The target is a secretion system C-terminal sorting domain-containing protein from Bacteroidota.

Target sequence: MKKFLLSLLGIAMLFQFATAEKPAASSKRVIDIYEQEKVLFSTSDSYSGSITKVEVYTLSWSLLLTQEYSGVYSCSTDVSTLGSGNYIVKVTTTKTSYAERFNL

Starting nanobody, numbered sequentially along the chain: QVQLQESGGGLVQAGGSLRLSCAGSGRLSGVNIMAWFRQAPGKEREFVSSIQVSSGGTVYRDSVKGRFTIARDNAANAVYLQMNSLKPEDTAVYYCAAVVFPTRQIYWGQGTQVTVSS

The predicted pose of the binder on its target:
């Protein structure tokens, strides 16, 4: 009931908020992602867990790029190989995952 | 505000080495990542390398992996880029950048020219 039973990890992520999980600890997003100069800069904190992976997908959830990290609280992901357009970035941590759209 | 000052650029022959330095001053407490970017004539500015301030974790553009090393000196509030096995295609203005969360600001230095001759 927390998630649709889907074959794609990204779709499960989109429906995390359909569960009874309230943002009890904070109404603020603690995983933050910012694109500049064709680099995705990502941060997390101890509550959200350390970052282990950053992935970039098309809007139809085809994987374009993946970068693994050894459990870091901030990181840089070079997306310069991608053309102009809209994409989905997914950050995976030791505790959760988070995705949002971004534009190049 | 964060202020960055690069140094160490210059002219070098292919196969040679240079070490770039970036000294930071101002309100450094919010800086999460220090990075190097470069811009060749007629091209877009591109990522070269970054270091996470708290952990020392490093990231490199594929074309410089194994040749360039980013390192941080906490005592000097400085970040370095050791560039070995330089190629003509490494010719660019190199910029230091400081990335701040949660404000999502990037502070840039003025750049230092690196020229690699054949």
């Amino acid at each position: 009931m927390k998630k649709f039973l889907l074959s794609l990890l990204g779709i499960a992520m989109l429906f995390q908020f359909a569960t009874a999980e309230k943002p009890a600890a904070s109404s603020k997003r603690v995983i933050d992602i910012y694109e500049q100069e064709k680099v995705l800069f990502s941060t997390s904190d101890s509550y959200s867990g350390s970052i282990t992976k950053v992935e970039v997908y098309t809007l139809s959830w085809s994987l374009l790029l993946t970068q693994e990290y050894s459990g870091v609280y901030s990181c840089s992901t070079d997306v310069s190989t991608l053309g102009s357009g809209n994409y989905i970035v997914k950050v995976t941590t030791t505790k959760t995952s988070y995705a949002e759209r971004f534009n190049l | 505000q964060v202020q960055l000052q690069e140094s160490g650029g210059g002219l070098v022959q292919a196969g040679g080495s240079l070490r770039l330095s970036c000294a930071g001053s101002g309100r450094l407490s919010g800086v999460n990542i220090m990075a190097w970017f470069r811009q060749a004539p007629g091209k877009e500015r591109e990522f070269v390398s970054s270091i996470q301030v708290s952990s020392g974790g490093t990231v490199y553009r594929d074309s410089v992996k194994g040749r360039f090393t980013i390192a941080r000196d906490n005592a000097a509030n400085a970040v370095y880029l050791q560039m070995n096995s330089l190629k003509p295609e490494d010719t660019a203005v190199y910029y230091c950048a400081a990335v701040v969360f949660p404000t999502r600001q990037i502070y840039w230095g003025q750049g230092t020219q690196v020229t690699v001759s054949s």

All structures and binding effects here are inferred by computation rather than observed in experiments.

## Variant 1: position 104

The first mutation is p.Arg104Tyr. In the binder's CDR3, Arg104 forms a salt bridge with target Asp32, hydrogen-bonds to the backbone of target Ile33 and lies against Tyr34. Relative to the starting design, this variant is predicted to bind worse, so arginine stays.

The tyrosine hydrogen-bonds to target Asp32 and Thr43 and meets Tyr34 and Phe41, but the pose shifts and binder Phe101 loses several contacts. A neutral ring seems a poor substitute for a positive charge beside Asp32.

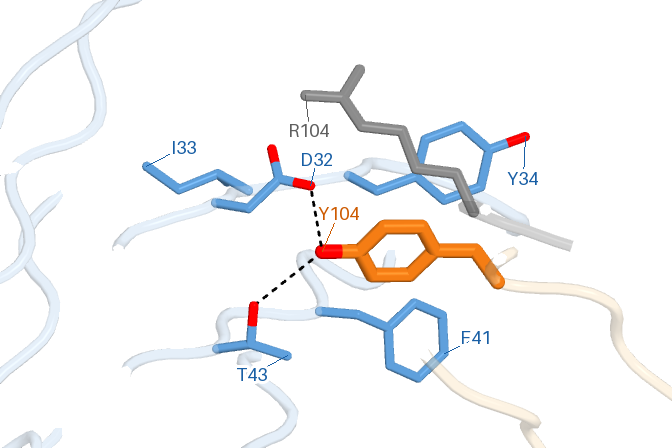
Position 104 (p.Arg104Tyr) near target Asp32, Ile33 and Tyr34, with the old side chain gray, the new one orange and target residues blue. In every panel, a dashed line is a polar contact in that particular model; only those that persist from model to model count as bonds in the text.

## Variant 2: positions 57 and 101

In p.Gly57Ser + p.Phe101Met, the CDR2 glycine has no steady contact, while the CDR3 phenylalanine covers target Asp32, Tyr34, Phe41, Ser42 and Thr43. The interaction is predicted to gain strength over the starting design, and this variant becomes the current lead.

Ser57 grazes target Val72, and Met101 keeps all those partners except Asp32. The pose shifts, breaking the salt bridge from binder Arg61 to target Asp78. Flexible methionine may fit more easily, but neither mutation can be credited alone.

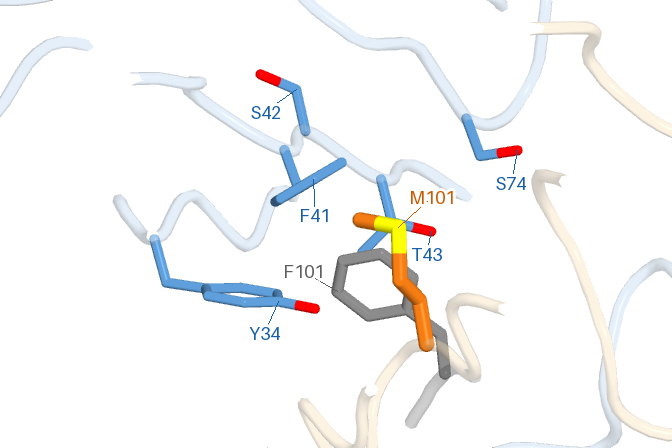
Mutation p.Phe101Met near target Tyr34, Phe41 and Thr43, with the old binder overlaid on the new pose.

## Variant 3: position 52

Next, p.Gln52Glu changes a CDR2 residue that hydrogen-bonds to target Ser74. This binder is a stronger predicted hit than the current lead and replaces it.

Glu52 keeps that bond and adds bonds to the target backbone at Tyr73 and Ser74, while the binder's Arg61 bridge returns. A carboxylate accepts hydrogen bonds through both oxygens, which plausibly suits the backbone NH groups here.

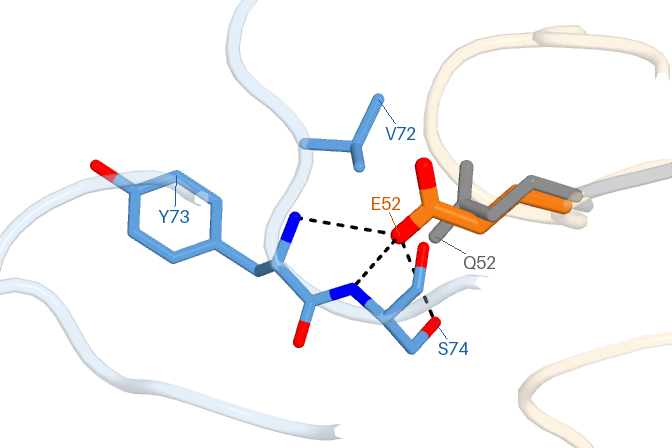
Mutation p.Gln52Glu beside target Val72, Tyr73 and Ser74.

## Variant 4: positions 50, 99 and 106

Consider p.Ser50Gly + p.Val99Leu + p.Ile106Leu. Ser50 in CDR2 hydrogen-bonds to target Ser76. In CDR3, Val99 touches target Phe41, and Ile106 touches Tyr34, Gln36 and Phe41. Relative to the current lead, the variant is expected to bind far worse and is dropped.

Gly50 loses the hydrogen bond, Leu99 adds Tyr34, and Leu106 retains only Gln36. The missing hydroxyl or the altered side-chain shapes could be responsible.

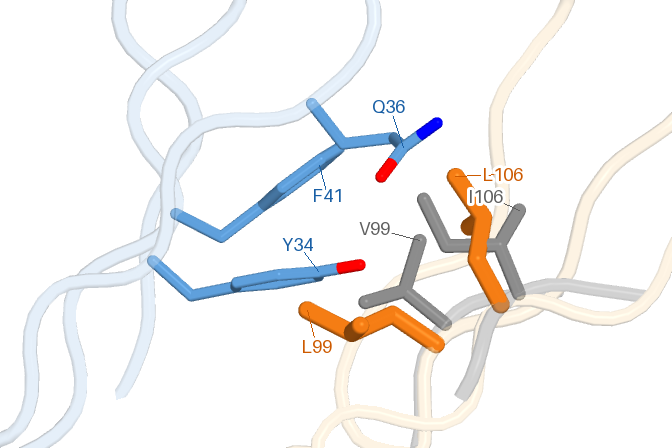
Mutations p.Val99Leu + p.Ile106Leu near target Tyr34, Gln36 and Phe41.

## Variant 5: position 30

Mutation p.Gly30Ile replaces a CDR1 glycine with no steady target contact. The modelled interaction keeps about the strength of the current lead, which stays unchanged.

Ile30 makes no steady contact either, so its added hydrophobic surface apparently has nothing on the target to cover.

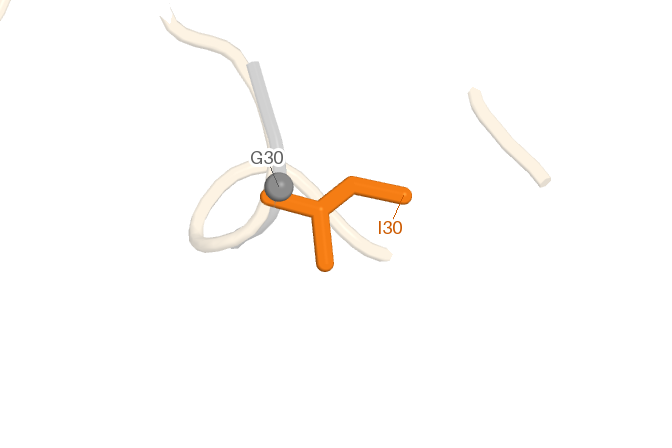
Mutation p.Gly30Ile, with no target residue close enough to draw.

## Variant 6: position 106

With p.Ile106Tyr, the change falls on the isoleucine touching target Tyr34, Gln36 and Phe41. The result is a much weaker predicted hit than the current lead, and isoleucine stays.

Tyr106 reaches only Gln36 and Phe41. Elsewhere, binder Phe47 leaves target Ser76 and the Arg61 bridge opens. The ring may be too bulky for the binder to settle evenly.

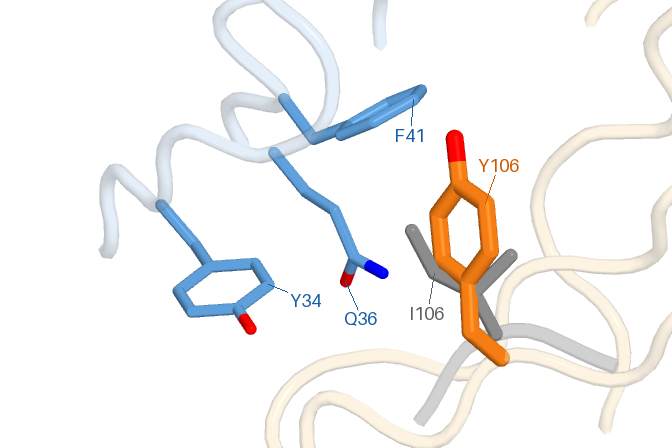
Mutation p.Ile106Tyr among target Tyr34, Gln36 and Phe41.

## Variant 7: position 33

Mutation p.Ile33Ser alters the binder's CDR1 isoleucine, which rests against target Phe41, Ser74 and Cys75. Relative to the current lead, the variant is predicted to bind worse and is set aside.

Serine only brushes Phe41, Ser74 and Ser76, and binder Glu52 loses its backbone bond to Ser74. A small polar group likely leaves this partly hydrophobic patch underfilled.

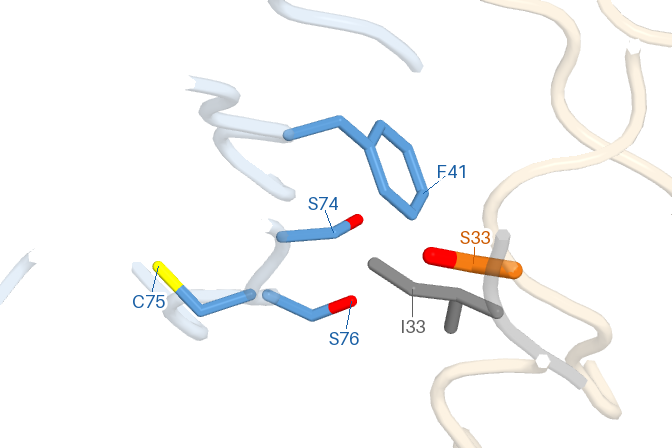
Mutation p.Ile33Ser facing target Phe41, Ser74, Cys75 and Ser76.

## Variant 8: positions 33, 50 and 52

The combination p.Ile33Leu + p.Ser50Tyr + p.Glu52Gln changes three binder residues that together hold the target's Tyr73 to Ser76 stretch. The predicted interaction loses a great deal of strength against the current lead, which stands.

The complex cannot be modelled reliably, so new contacts are unknown. Restoring Gln52 undoes an earlier predicted gain, and Tyr50 may crowd target Ser76, but the effects cannot be separated.

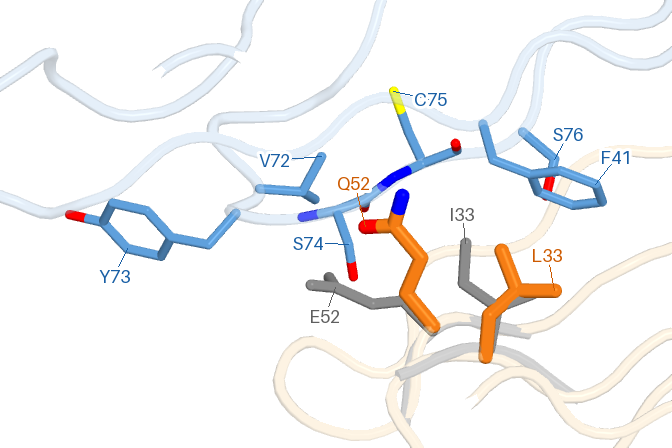
Mutations p.Ile33Leu + p.Glu52Gln overlaid on the earlier pose, near target Phe41 and Val72 to Ser76.

## Variant 9: positions 29 and 106

In p.Ser29Asp + p.Ile106Val, the CDR1 serine has no steady partner, while the isoleucine meets target Tyr34, Gln36 and Phe41. This binder is predicted to be a comparable hit to the current lead and is not adopted.

Asp29 finds no partner, and Val106 touches only Gln36. Leu106 lost the same contacts, so that loss alone seems not to explain variant 4. A compact, beta-branched shape may matter more.

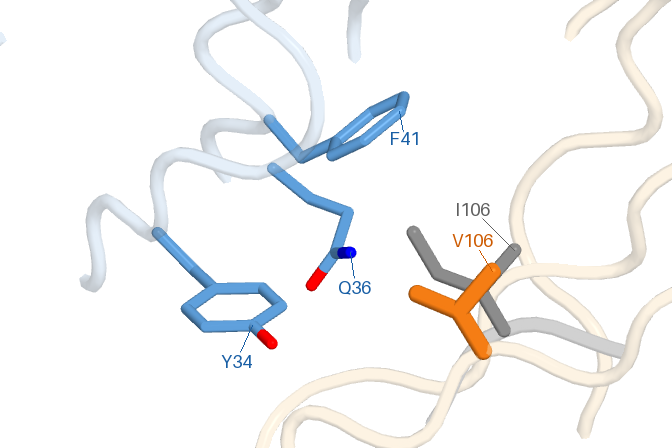
Mutation p.Ile106Val near target Tyr34, Gln36 and Phe41.

## Variant 10: position 101

Mutation p.Met101Thr shortens a side chain now spanning target Asp32, Tyr34, Phe41 and Thr43. Relative to the current lead, the variant is expected to bind about the same, and methionine is retained.

Thr101 touches only Thr43, while binder Glu44 gains a salt bridge to target Lys38. Either that bridge compensates, or broad coverage at position 101 contributes less than it appears to.

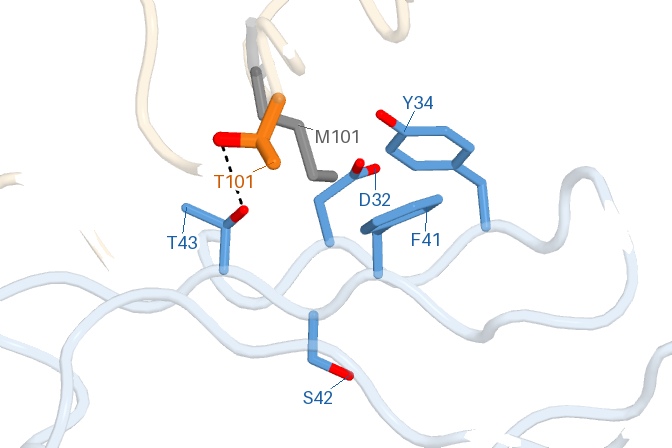
Mutation p.Met101Thr near target Asp32, Tyr34, Phe41 and Thr43.

## Variant 11: position 32

Mutation p.Asn32Ile replaces a CDR1 asparagine in slight contact with target Ser74. The computed interaction loses strength against the current lead, so asparagine stays.

Ile32 sits more firmly against Ser74, but binder Met101 loses target Phe41. A hydrophobic group may suit this polar spot poorly, though the contacts give no clear explanation.

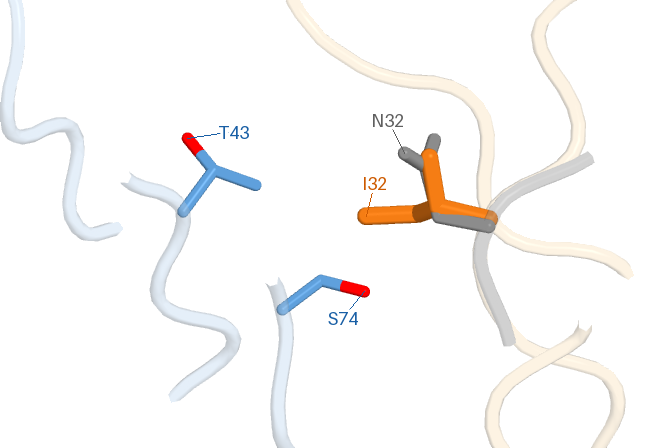
Mutation p.Asn32Ile near target Thr43 and Ser74.

## Variant 12: positions 32 and 50

In p.Asn32Gly + p.Ser50Leu, the asparagine lightly touches target Ser74 and the serine hydrogen-bonds to Ser76. This binder is a far weaker predicted hit than the current lead and is discarded.

No dependable binding arrangement emerges. Leucine cannot reproduce serine's hydrogen bond, and glycine may loosen CDR1.

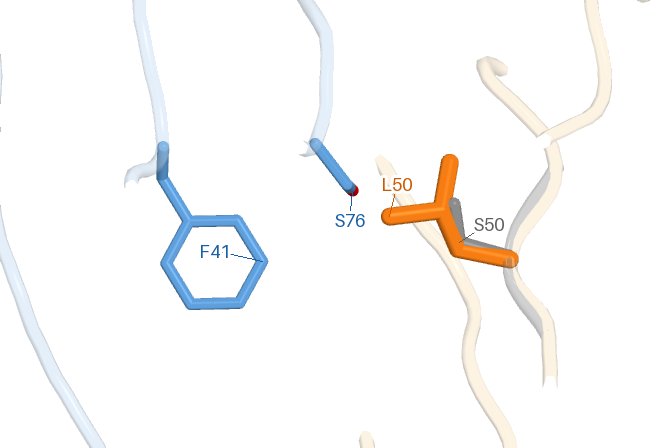
Mutation p.Ser50Leu overlaid on the earlier pose, near target Phe41 and Ser76.

## Variant 13: positions 32 and 50

The pair p.Asn32Tyr + p.Ser50Leu alters the same contacts with target Ser74 and Ser76. Relative to the current lead, this variant is predicted to bind far worse and is also discarded.

Again the binder's placement is uncertain. Similar results with tiny and bulky residues at position 32 cast suspicion on the shared Leu50, although it is never tested alone.

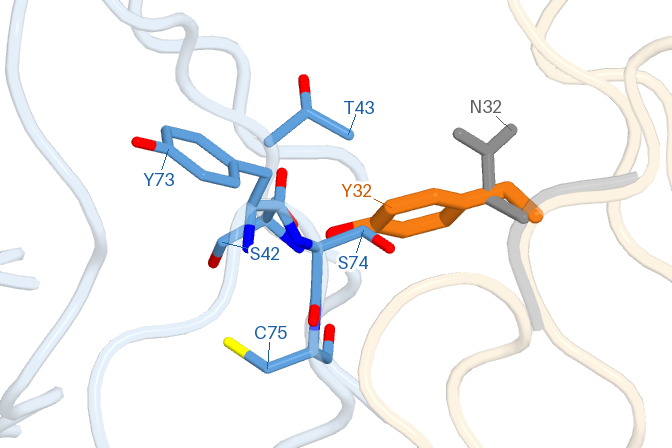
Mutation p.Asn32Tyr overlaid on the earlier pose, near target Thr43, Tyr73 and Ser74.

## Variant 14: position 99

Mutation p.Val99Phe enlarges the CDR3 valine that touches target Phe41. The modelled interaction loses strength against the current lead, and valine stays.

Phe99 reaches no additional partner, while binder Ile33 moves from target Ser74 to Ser76 and Glu52 loses its backbone bond to Ser74. The extra bulk probably displaces neighboring contacts.

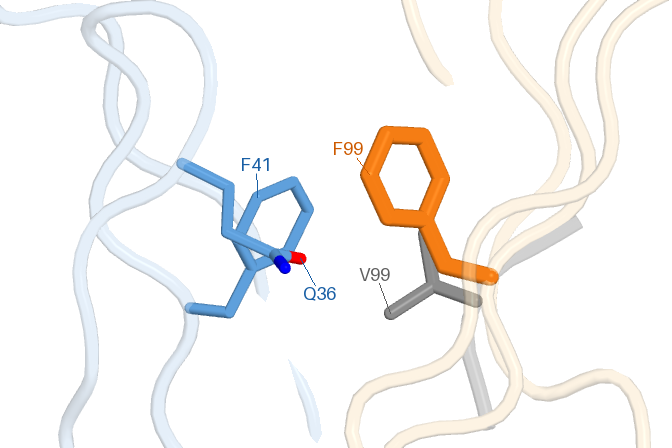
Mutation p.Val99Phe beside target Gln36 and Phe41.

## Variant 15: positions 102 and 104

In p.Pro102Trp + p.Arg104Gly, the CDR3 proline skims target Asp32, while the arginine bridges to it and also contacts target Ile33 and Tyr34. This binder is a far weaker predicted hit than the current lead and is not kept.

Trp102 has no steady partner, and Gly104 only grazes Tyr34 and Gln36. Losing the salt bridge is a likely cause, consistent with variant 1, though tryptophan may contribute.

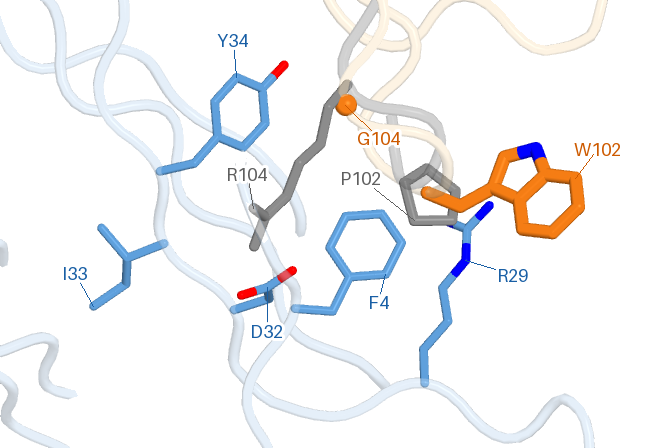
Mutations p.Pro102Trp + p.Arg104Gly near target Asp32, Ile33 and Tyr34.

## Variant 16: positions 30, 54 and 102

Now take p.Gly30Ile + p.Ser54Ala + p.Pro102Ala. Neither Gly30 in CDR1 nor Ser54 in CDR2 has a steady partner, and Pro102 lightly meets target Asp32. Relative to the current lead, this variant is predicted to bind better, and all three mutations are carried forward.

None of the new residues contacts the target steadily. Binder Met101 trades Asp32 for Ser42 and Ser74, and Arg104 loses its backbone bond. These contacts do not explain the predicted gain. Since Ile30 alone made little difference, the alanines or the combination may adjust the loops.

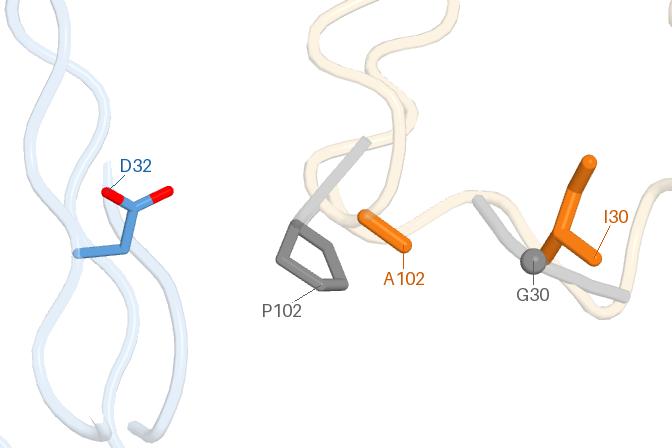
Mutations p.Gly30Ile + p.Pro102Ala, with target Asp32 drawn.

## Variant 17: position 59

Mutation p.Val59Ile extends a CDR2 valine that brushes target Gln67, Tyr69 and Ser76. The predicted interaction roughly keeps the strength of the current lead, which remains in place.

Ile59 makes fuller contact with Gln67 and Tyr69, but binder Phe47 leaves target Ser76 and the Arg61 bridge opens. Gains and losses may cancel.

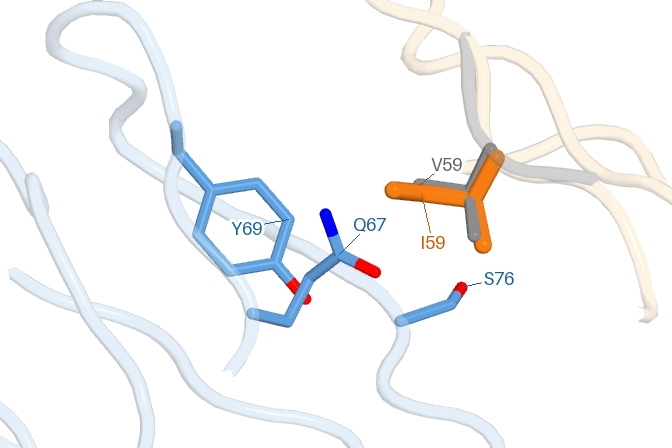
Mutation p.Val59Ile near target Gln67, Tyr69 and Ser76.

## The resulting design

Variant 16 is the overall best, carrying p.Gly30Ile + p.Gln52Glu + p.Ser54Ala + p.Gly57Ser + p.Phe101Met + p.Pro102Ala. It is predicted to bind far better than the starting design, with a confidently modelled interface.

Final sequence: QVQLQESGGGLVQAGGSLRLSCAGSGRLSIVNIMAWFRQAPGKEREFVSSIEVASGSTVYRDSVKGRFTIARDNAANAVYLQMNSLKPEDTAVYYCAAVVMATRQIYWGQGTQVTVSS

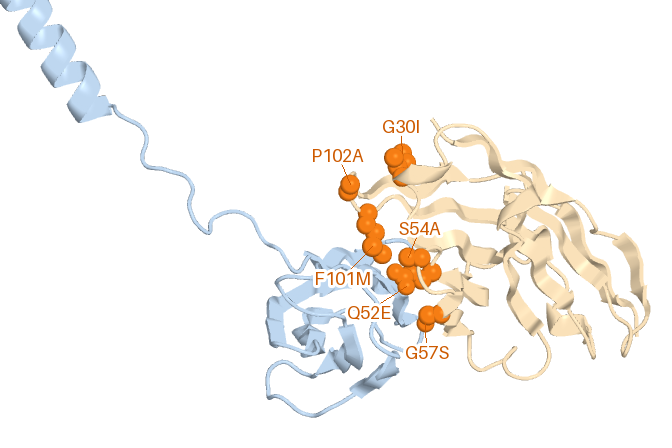
The final complex, with the target pale blue, the binder pale orange and changed side chains as orange spheres.

## What this target wants

Along the target's Ser74 to Ser76 strand, the predictions favor hydrophobic Ile33 and the hydrogen-bonding pair Glu52 and Ser50 on the binder, although the case for serine rests on combined mutations. Around target Phe41 and Gln36, they favor compact aliphatic residues: valine at binder position 99, and isoleucine or valine at 106. Position 104 is best served by arginine facing target Asp32, while 101 accepts methionine or threonine.

The binder's framework supplies further contacts, none tested by mutation. Phe37, Phe47 and Trp108 lie against the target, and Glu44, Arg45 and Arg61 pair with target Lys38, Glu37 and Asp78, respectively.

The predictions argue against aromatic rings at binder positions 99 and 106, serine at 33, isoleucine at 32, and replacing Ser50 or Arg104. They appear to reward well-matched side-chain size and well-placed polar partners more than added contact alone.